# Side-chain variation in a minibinder against a Burkholderiaceae acetyltransferase

The target is an acetyltransferase from Burkholderiaceae.

Target sequence: MSTPTLRLIDRQLSSDIKRLQTVLEGAPGYSLAVEGRLPSPCAAIDVLDALPPGKDYADKFVYEIAHDGEAVGCLEMVKGYPETDIAFIGLLLFREESQGRGFGPQVLQIAEAICTDWQCRALRIAVIDTNPRALEFWKREGFIELLRKPAIGYAGQAIVMERGLVTRA

Starting binder sequence: GEEERRRKREAAREILAGFRDYLENGAGDPDEAFSAYFMVKQIRAVLRSMVEEDREQVLEEYRQ

In silico complex, binder last:
Amino acid sequence: MSTPTLRLIDRQLSSDIKRLQTVLEGAPGYSLAVEGRLPSPCAAIDVLDALPPGKDYADKFVYEIAHDGEAVGCLEMVKGYPETDIAFIGLLLFREESQGRGFGPQVLQIAEAICTDWQCRALRIAVIDTNPRALEFWKREGFIELLRKPAIGYAGQAIVMERGLVTRA
Amino acid sequence: GEEERRRKREAAREILAGFRDYLENGAGDPDEAFSAYFMVKQIRAVLRSMVEEDREQVLEEYRQ
């Protein structure tokens, strides 16, 4: 059983956008839990194009997660957000048919290596409280809640969580 | 219909007002930055879902 790999999505390449759209459509439960609706036809474009204030596309990385030659999910990371030494994970999502195979922790190890390469001190995420399975995943992976805020435009509250890098002896 | 269009216009106005407040009062605060990214993501979705006339009207109001 091989470990999943990451491939950087080219936001200017229509075939990459379509592959990402297929991944998002393969995970309708996420959109229902977080947004109260199925993924829009523009979901991939929105994932690729949204930028946090003060960041540039040079700081934003959207990866296809691949396993055995198939796209099984996607990972969005923003370098230096909201602070210069923080790596933010904006989305970690798997197609429903690919869930329950242990890919989440494996991809998170890769994200941790990226965080280290960026010389960031910690990974930070946000999870919407209407998505309790995601919250339990992040808790299991050692993320600690920092704060909660209403998420204007989303159902429920955003829970901001963080994990410092795991030091290996 | 007309009620859905009205709800979308009001949602867009609320999010844009929140984002303006962030730019004026919350920029540079890491605790506020996170809310700003959620607002960016949501305003993109709401504006894309609006008919063009409504989108143009709301954006013109926001610029004033």

All structures and binding outcomes described here are computed predictions, and none has been tested by experiment.

## The central face of helix 2

The first step applies P30H+F38Y to the starting binder, the initial baseline. Binder Pro30 rests against target Glu83, and binder Phe38 lies among target Ala126, Ile128, Ala151, Tyr154 and Ala158. The resulting complex is predicted to be looser than the baseline complex. The variant cannot be placed reliably on the target, and neither swap can be blamed individually.

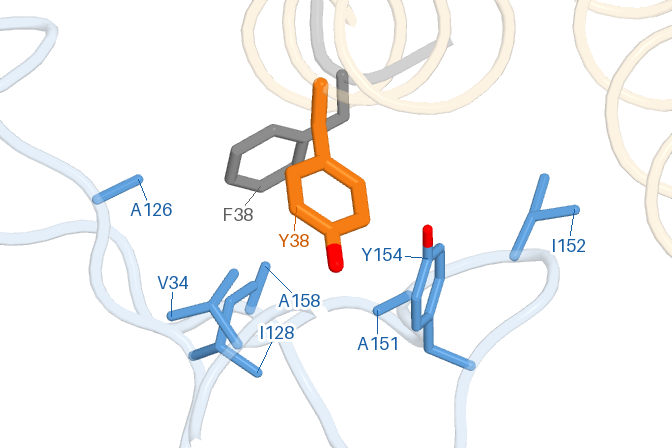
F38Y near target Ala126, Ile128 and Tyr154, with the old side chain in gray, the new one in orange and target residues in blue. Dashes in these pictures mark polar contacts in a single prediction; only those that persist from model to model count as bonds in the text.

Y37V+K41M alters two binder residues that share a partner. Tyr37 hydrogen-bonds to target Lys60 and Glu76 and touches Ala50, Leu51, Pro52, Tyr81 and Phe88, while binder Lys41 forms a salt bridge with the same glutamate. With these swaps, the modelled binder appears to bind far less tightly. No dependable pose emerges, perhaps because neither new side chain can satisfy the target carboxylate.

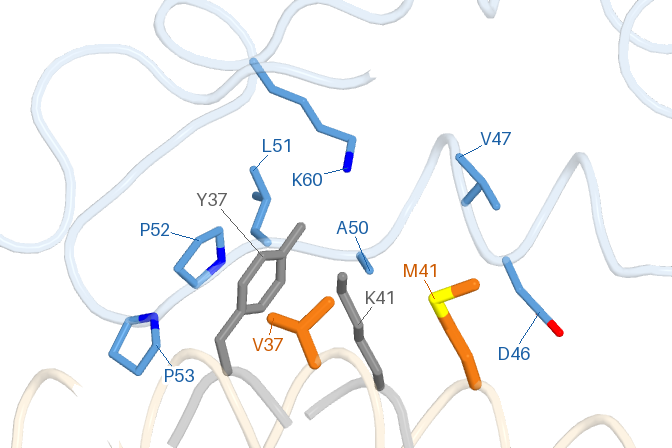
Y37V+K41M beside target Ala50, Leu51, Pro52 and Lys60.

A33L enlarges binder Ala33, which sits against target Tyr81 and Pro82 and hydrogen-bonds to that tyrosine through its backbone. Predicted affinity after the swap stands below that of the baseline. The binding geometry is uncertain, so crowding by leucine is only a possible explanation.

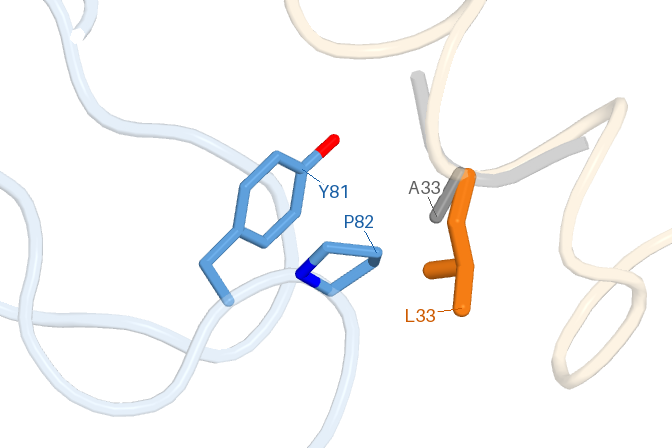
A33L next to target Tyr81 and Pro82.

D31Y+Y37W replaces binder Asp31, which touches target Leu147, and binder Tyr37, the partner of target Lys60 and Glu76. The computed interaction loses strength against the baseline. No trustworthy contacts are available. Tryptophan is bulkier than tyrosine and lacks its hydroxyl, which may matter, although D31Y could also contribute.

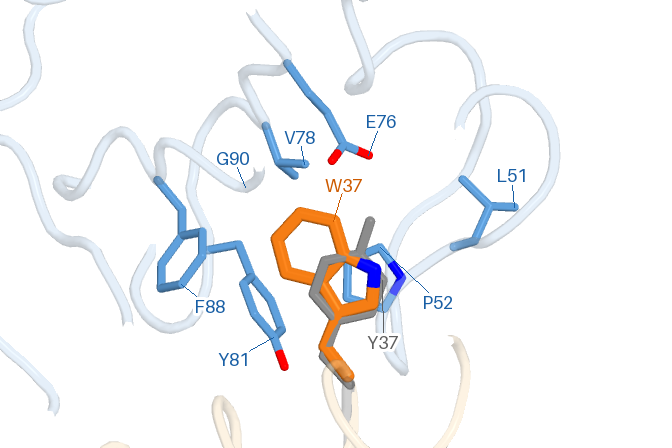
Y37W among target Glu76, Val78, Tyr81 and Phe88.

In F34M+Q42Y, the outgoing binder residues are Phe34, which contacts target Phe88 and Val160, and Gln42, which lies against target Gly153 and Tyr154 and hydrogen-bonds to the glycine backbone. The predicted affinity conferred by the pair roughly equals that of the baseline, which stays in place. Both new residues reproduce the old contacts, suggesting some tolerance at these positions.

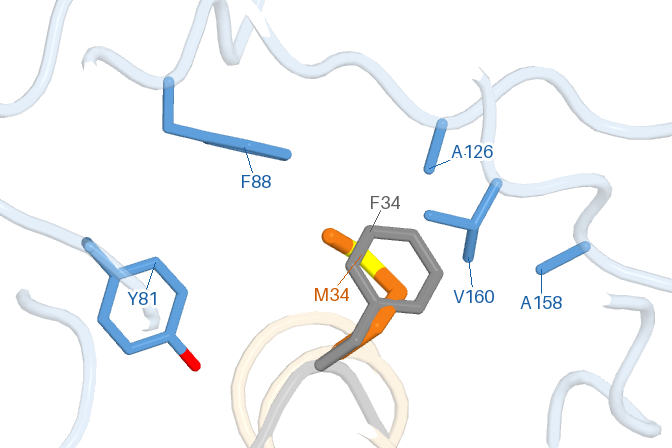
F34M near target Phe88 and Val160.

I15L+F38L changes Ile15 on the binder's first helix, a neighbour of target Ile152, together with binder Phe38 in its site between target Ile128 and Tyr154. The expected effect is a tighter hold on the target, and this variant becomes the baseline. Binder Leu15 keeps the Ile152 contact, whereas Leu38 only grazes target Ile128 and Ala158. Binder Tyr37 now also packs against target Glu76, and binder Gln42 hydrogen-bonds to target Tyr154. A smaller residue at 38 may let the helix settle differently, but the two swaps are not tested apart.

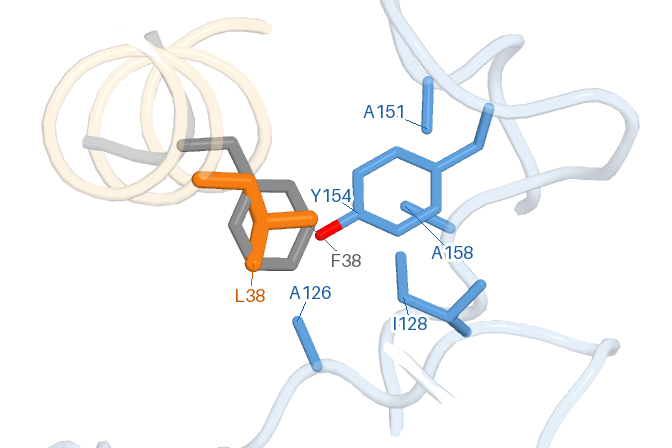
F38L among target Ala126, Ile128, Tyr154 and Ala158.

## The acidic patches and the neighbouring strands

D31G+Y37S+R44L removes the binder side chains that meet target Leu147 and the site around target Tyr81, along with binder Arg44, which touches target Ala50 and forms salt bridges with Asp46 and Asp49. The complex is predicted to be looser than with the baseline. Its arrangement is unresolved, and loss of the tyrosine ring is one plausible cause among several.

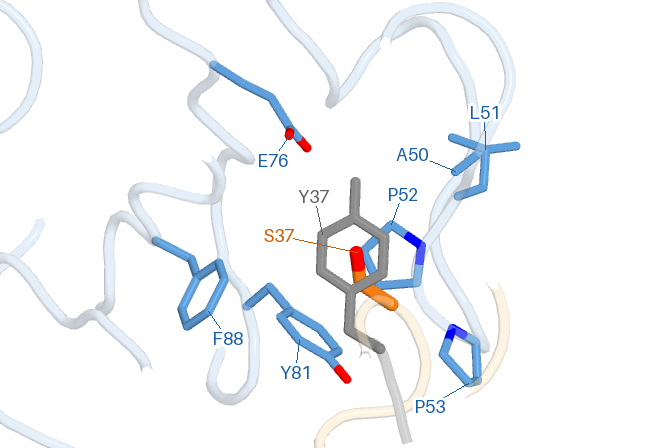
Y37S, with the variant laid onto the earlier design's pose, near target Pro52, Glu76, Tyr81 and Phe88.

L15A+R44K+R48V trims binder Leu15 beside target Ile152 and replaces binder Arg44 and Arg48. Both arginines pair with target Asp46, and the latter also touches target Cys42. With these swaps, the binder is predicted to bind far less tightly, and no credible placement is found. Shortening positions 15 and 48 may weaken separate anchors at once, though the individual effects are unknown.

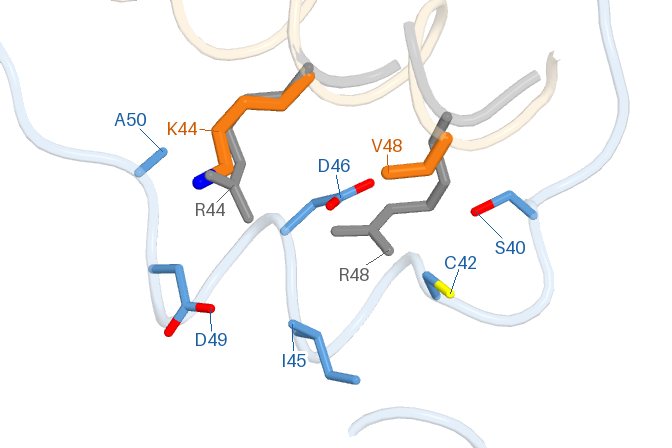
R44K+R48V facing target Cys42, Ile45, Asp46 and Asp49.

K41L+R48K again changes binder Arg48, this time with Lys41, which pairs with target Glu76 and hydrogen-bonds to the backbone of target Gly90. Computed affinity stands below that of the baseline. The pose is too uncertain to interpret. Position 48 keeps its charge while leucine can make neither polar interaction at 41, a plausible but unproven source of the loss.

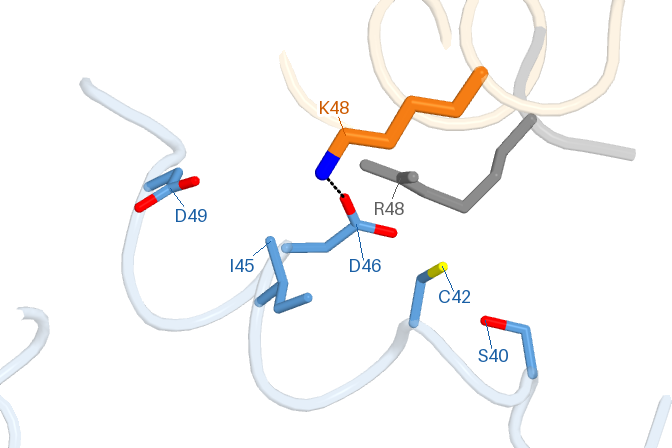
R48K near target Cys42, Ile45 and Asp46.

F34I acts alone on binder Phe34, which in the current baseline touches target Ala126, Leu147, Lys149, Ala158 and Val160. The modelled interaction gains greatly in strength, and the swap is carried forward. Ile34 keeps target Val160 and otherwise meets Pro82, Phe88 and Arg124. Further along the binder, Tyr37 gains a hydrogen bond to the backbone of target Ala50, Leu38 reaches target Tyr154, and Gln42 bonds to target Glu35, although binder Ala36 leaves target Pro53. The compact, branched side chain probably fits the target strands in a way that reseats the whole helix.

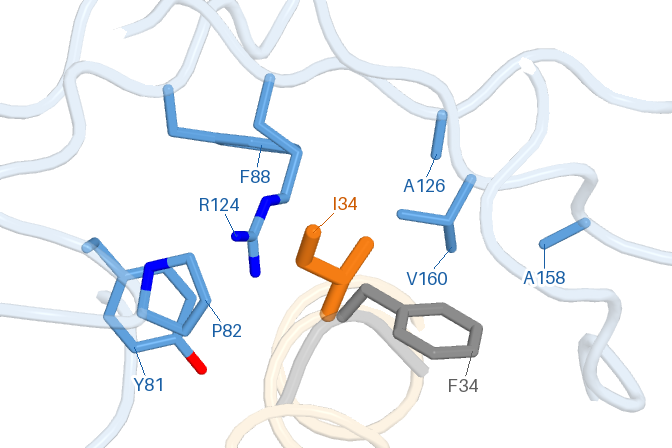
F34I among target Pro82, Phe88, Arg124 and Val160.

## The rim of the interface

S35Y+V40M enlarges two marginal binder residues: Ser35 brushes target Lys149 and Pro150, and Val40 skims target Ala50, Leu51 and Pro53. The expected affinity about equals that of the baseline, so neither swap is kept. Binder Tyr35 spreads over target Leu147, Lys149, Ala158 and Val160 and hydrogen-bonds to the backbone there, while binder Met40 remains marginal. Losses elsewhere, including the salt bridge from binder Arg44 to target Asp46, may offset these gains.

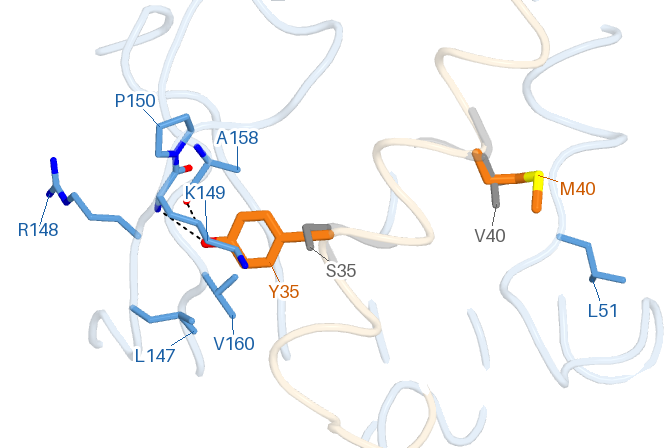
S35Y+V40M with target Leu51, Leu147, Lys149 and Ala158.

E14N+R44K alters binder Glu14, which leans on target Ile152, and binder Arg44, the partner of target Asp46 and Asp49. The predicted hold is neither appreciably tighter nor looser, and the baseline stands. Asn14 scarcely reaches the isoleucine, and Lys44 touches target Asp49 and Ala50 without forming salt bridges. Binder Arg48 picks up a bridge to Asp49, which may compensate.

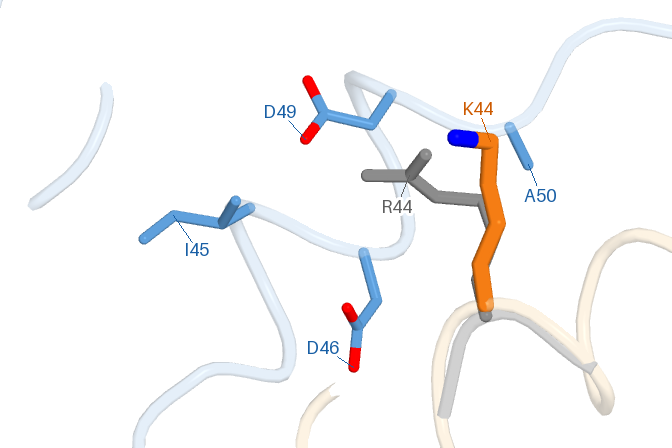
R44K beside target Asp46, Asp49 and Ala50.

P30Y replaces the proline near the start of binder helix 2, where it meets target Pro82 and Glu83. The modelled complex is likely looser than with the baseline. Tyrosine touches the same residues, so the contacts do not explain the result; proline may help to shape the first turn of the helix.

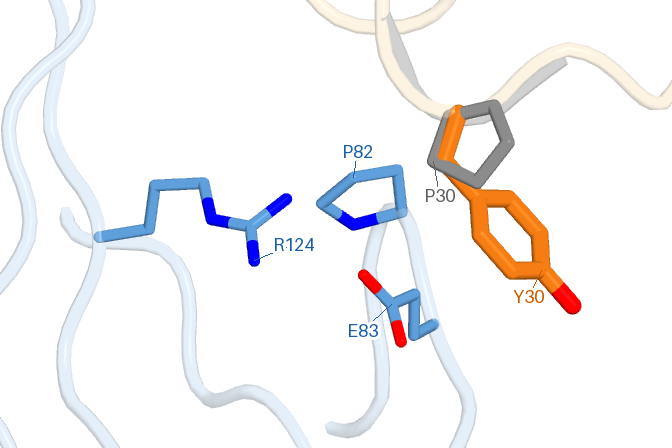
P30Y near target Pro82, Glu83 and Arg124.

## The Tyr37 site and its flanks

Y37L isolates binder Tyr37, whose ring lies against target Pro52, Tyr81 and Phe88 and which hydrogen-bonds to target Lys60, Glu76 and the Ala50 backbone. With this swap, the binder is computed to bind far less tightly. Leucine retains the proline and aromatic neighbours but none of the hydrogen bonds, and binder Gln42 loses its bonds to target Glu35 and Arg37. Hydrophobic contact alone seems insufficient in this partly polar site.

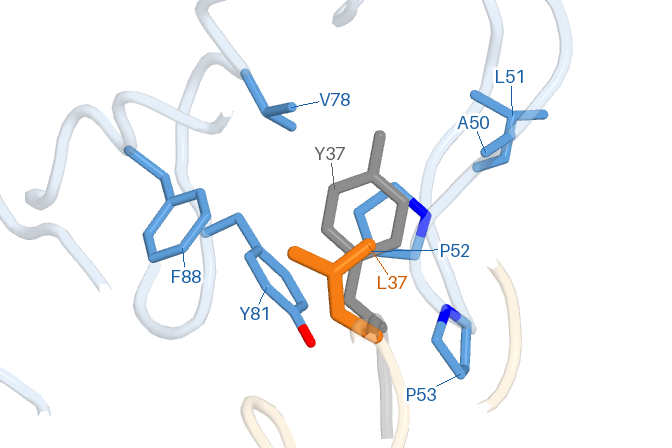
Y37L among target Pro52, Tyr81 and Phe88.

E14D+A33L+Q42R changes binder Glu14 beside target Ile152, binder Ala33 beside target Tyr81 and Pro82, and binder Gln42, which hydrogen-bonds to target Glu35, Arg37 and Tyr154. Predicted affinity stands far below that of the baseline. On the binder, Asp14 makes no lasting contact, Leu33 keeps the contacts of alanine, and Arg42 trades the glutamine's bonds for one to the backbone of target Gly153. It also brings its positive charge close to target Arg37. Repulsion may therefore add to the cost already seen with A33L alone.

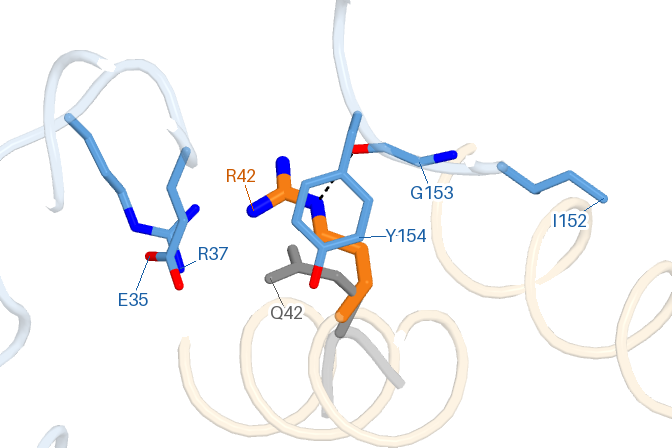
Q42R near target Glu35, Arg37, Gly153 and Tyr154.

G1S+E14A+R44V combines swaps at binder Gly1, which has no stable target partner, Glu14, which touches target Ile152, and Arg44, which bridges to target Asp46 and Asp49. The computed interaction gains strength, and all three swaps enter the baseline. Ser1 remains free, Ala14 hardly meets the isoleucine, and Val44 fits against target Asp46 and Ala50. Binder Val40 and Arg48 gain contacts with target Ala50 and Ile45, respectively, and the backbone of binder Leu38 bonds to target Tyr154. Closer packing against the target helix may outweigh the lost salt bridges, although no single swap can be credited.

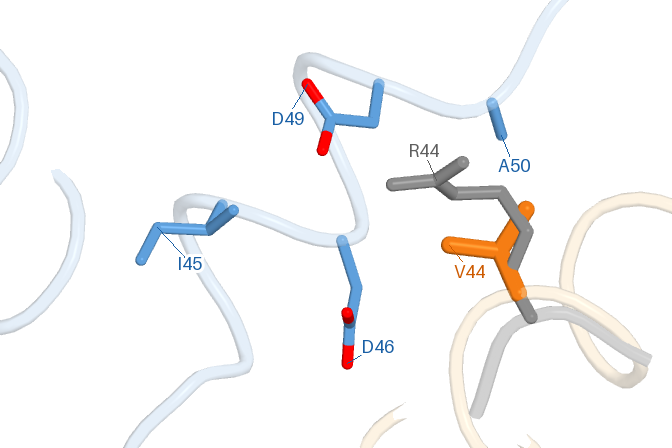
R44V facing target Ile45, Asp46, Asp49 and Ala50.

Y37I returns to binder Tyr37, still bonded to target Ala50, Lys60 and Glu76. The predicted affinity conferred by isoleucine trails that of the baseline by a wide margin. Like leucine, it touches target Pro52, Tyr81 and Phe88 without the hydrogen bonds, which supports the inference that this site needs both the reach and the hydroxyl of tyrosine.

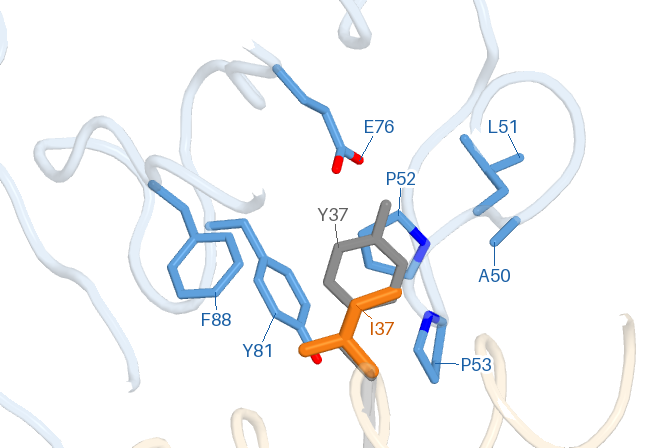
Y37I among target Pro52, Glu76, Tyr81 and Phe88.

## The interface as a whole

The best design in the series carries G1S+E14A+I15L+F34I+F38L+R44V and is predicted to bind far more tightly than the starting binder.

Final binder sequence: SEEERRRKREAARALLAGFRDYLENGAGDPDEAISAYLMVKQIVAVLRSMVEEDREQVLEEYRQ

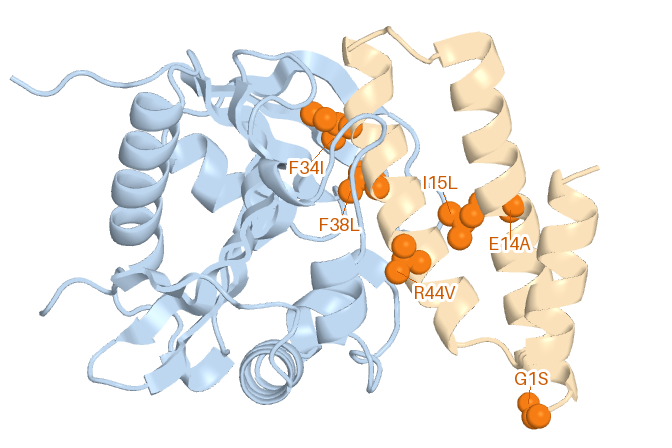
The final complex, with the target in pale blue, the binder in pale orange and side chains that differ from the start as orange spheres.

The predictions favor an interface carried by binder helix 2 and centred on Tyr37, whose ring meets target Pro52, Tyr81 and Phe88 while its hydroxyl engages Lys60 and Glu76. Every variant lacking this tyrosine fares worse. Around it, they favor isoleucine at binder position 34, alanine at 33 and proline at 30. Helix 1 adds hydrophobic support, with Leu15 on target Ile152 and the unvaried binder Phe19 and Tyr22 on target Pro53.

Less certainly, because the evidence comes from combined swaps, the predictions favor aliphatic side chains at binder positions 38 and 44, lysine at 41 for target Glu76, and arginine at 48 for target Asp46 and Asp49. Binder position 42 appears to suit a neutral hydrogen-bonding residue such as glutamine. The changes to avoid are replacing Tyr37, adding bulk at 30 or 33 and, probably, placing a positive charge beside target Arg37. Extra contacts at the rim do not necessarily raise predicted affinity.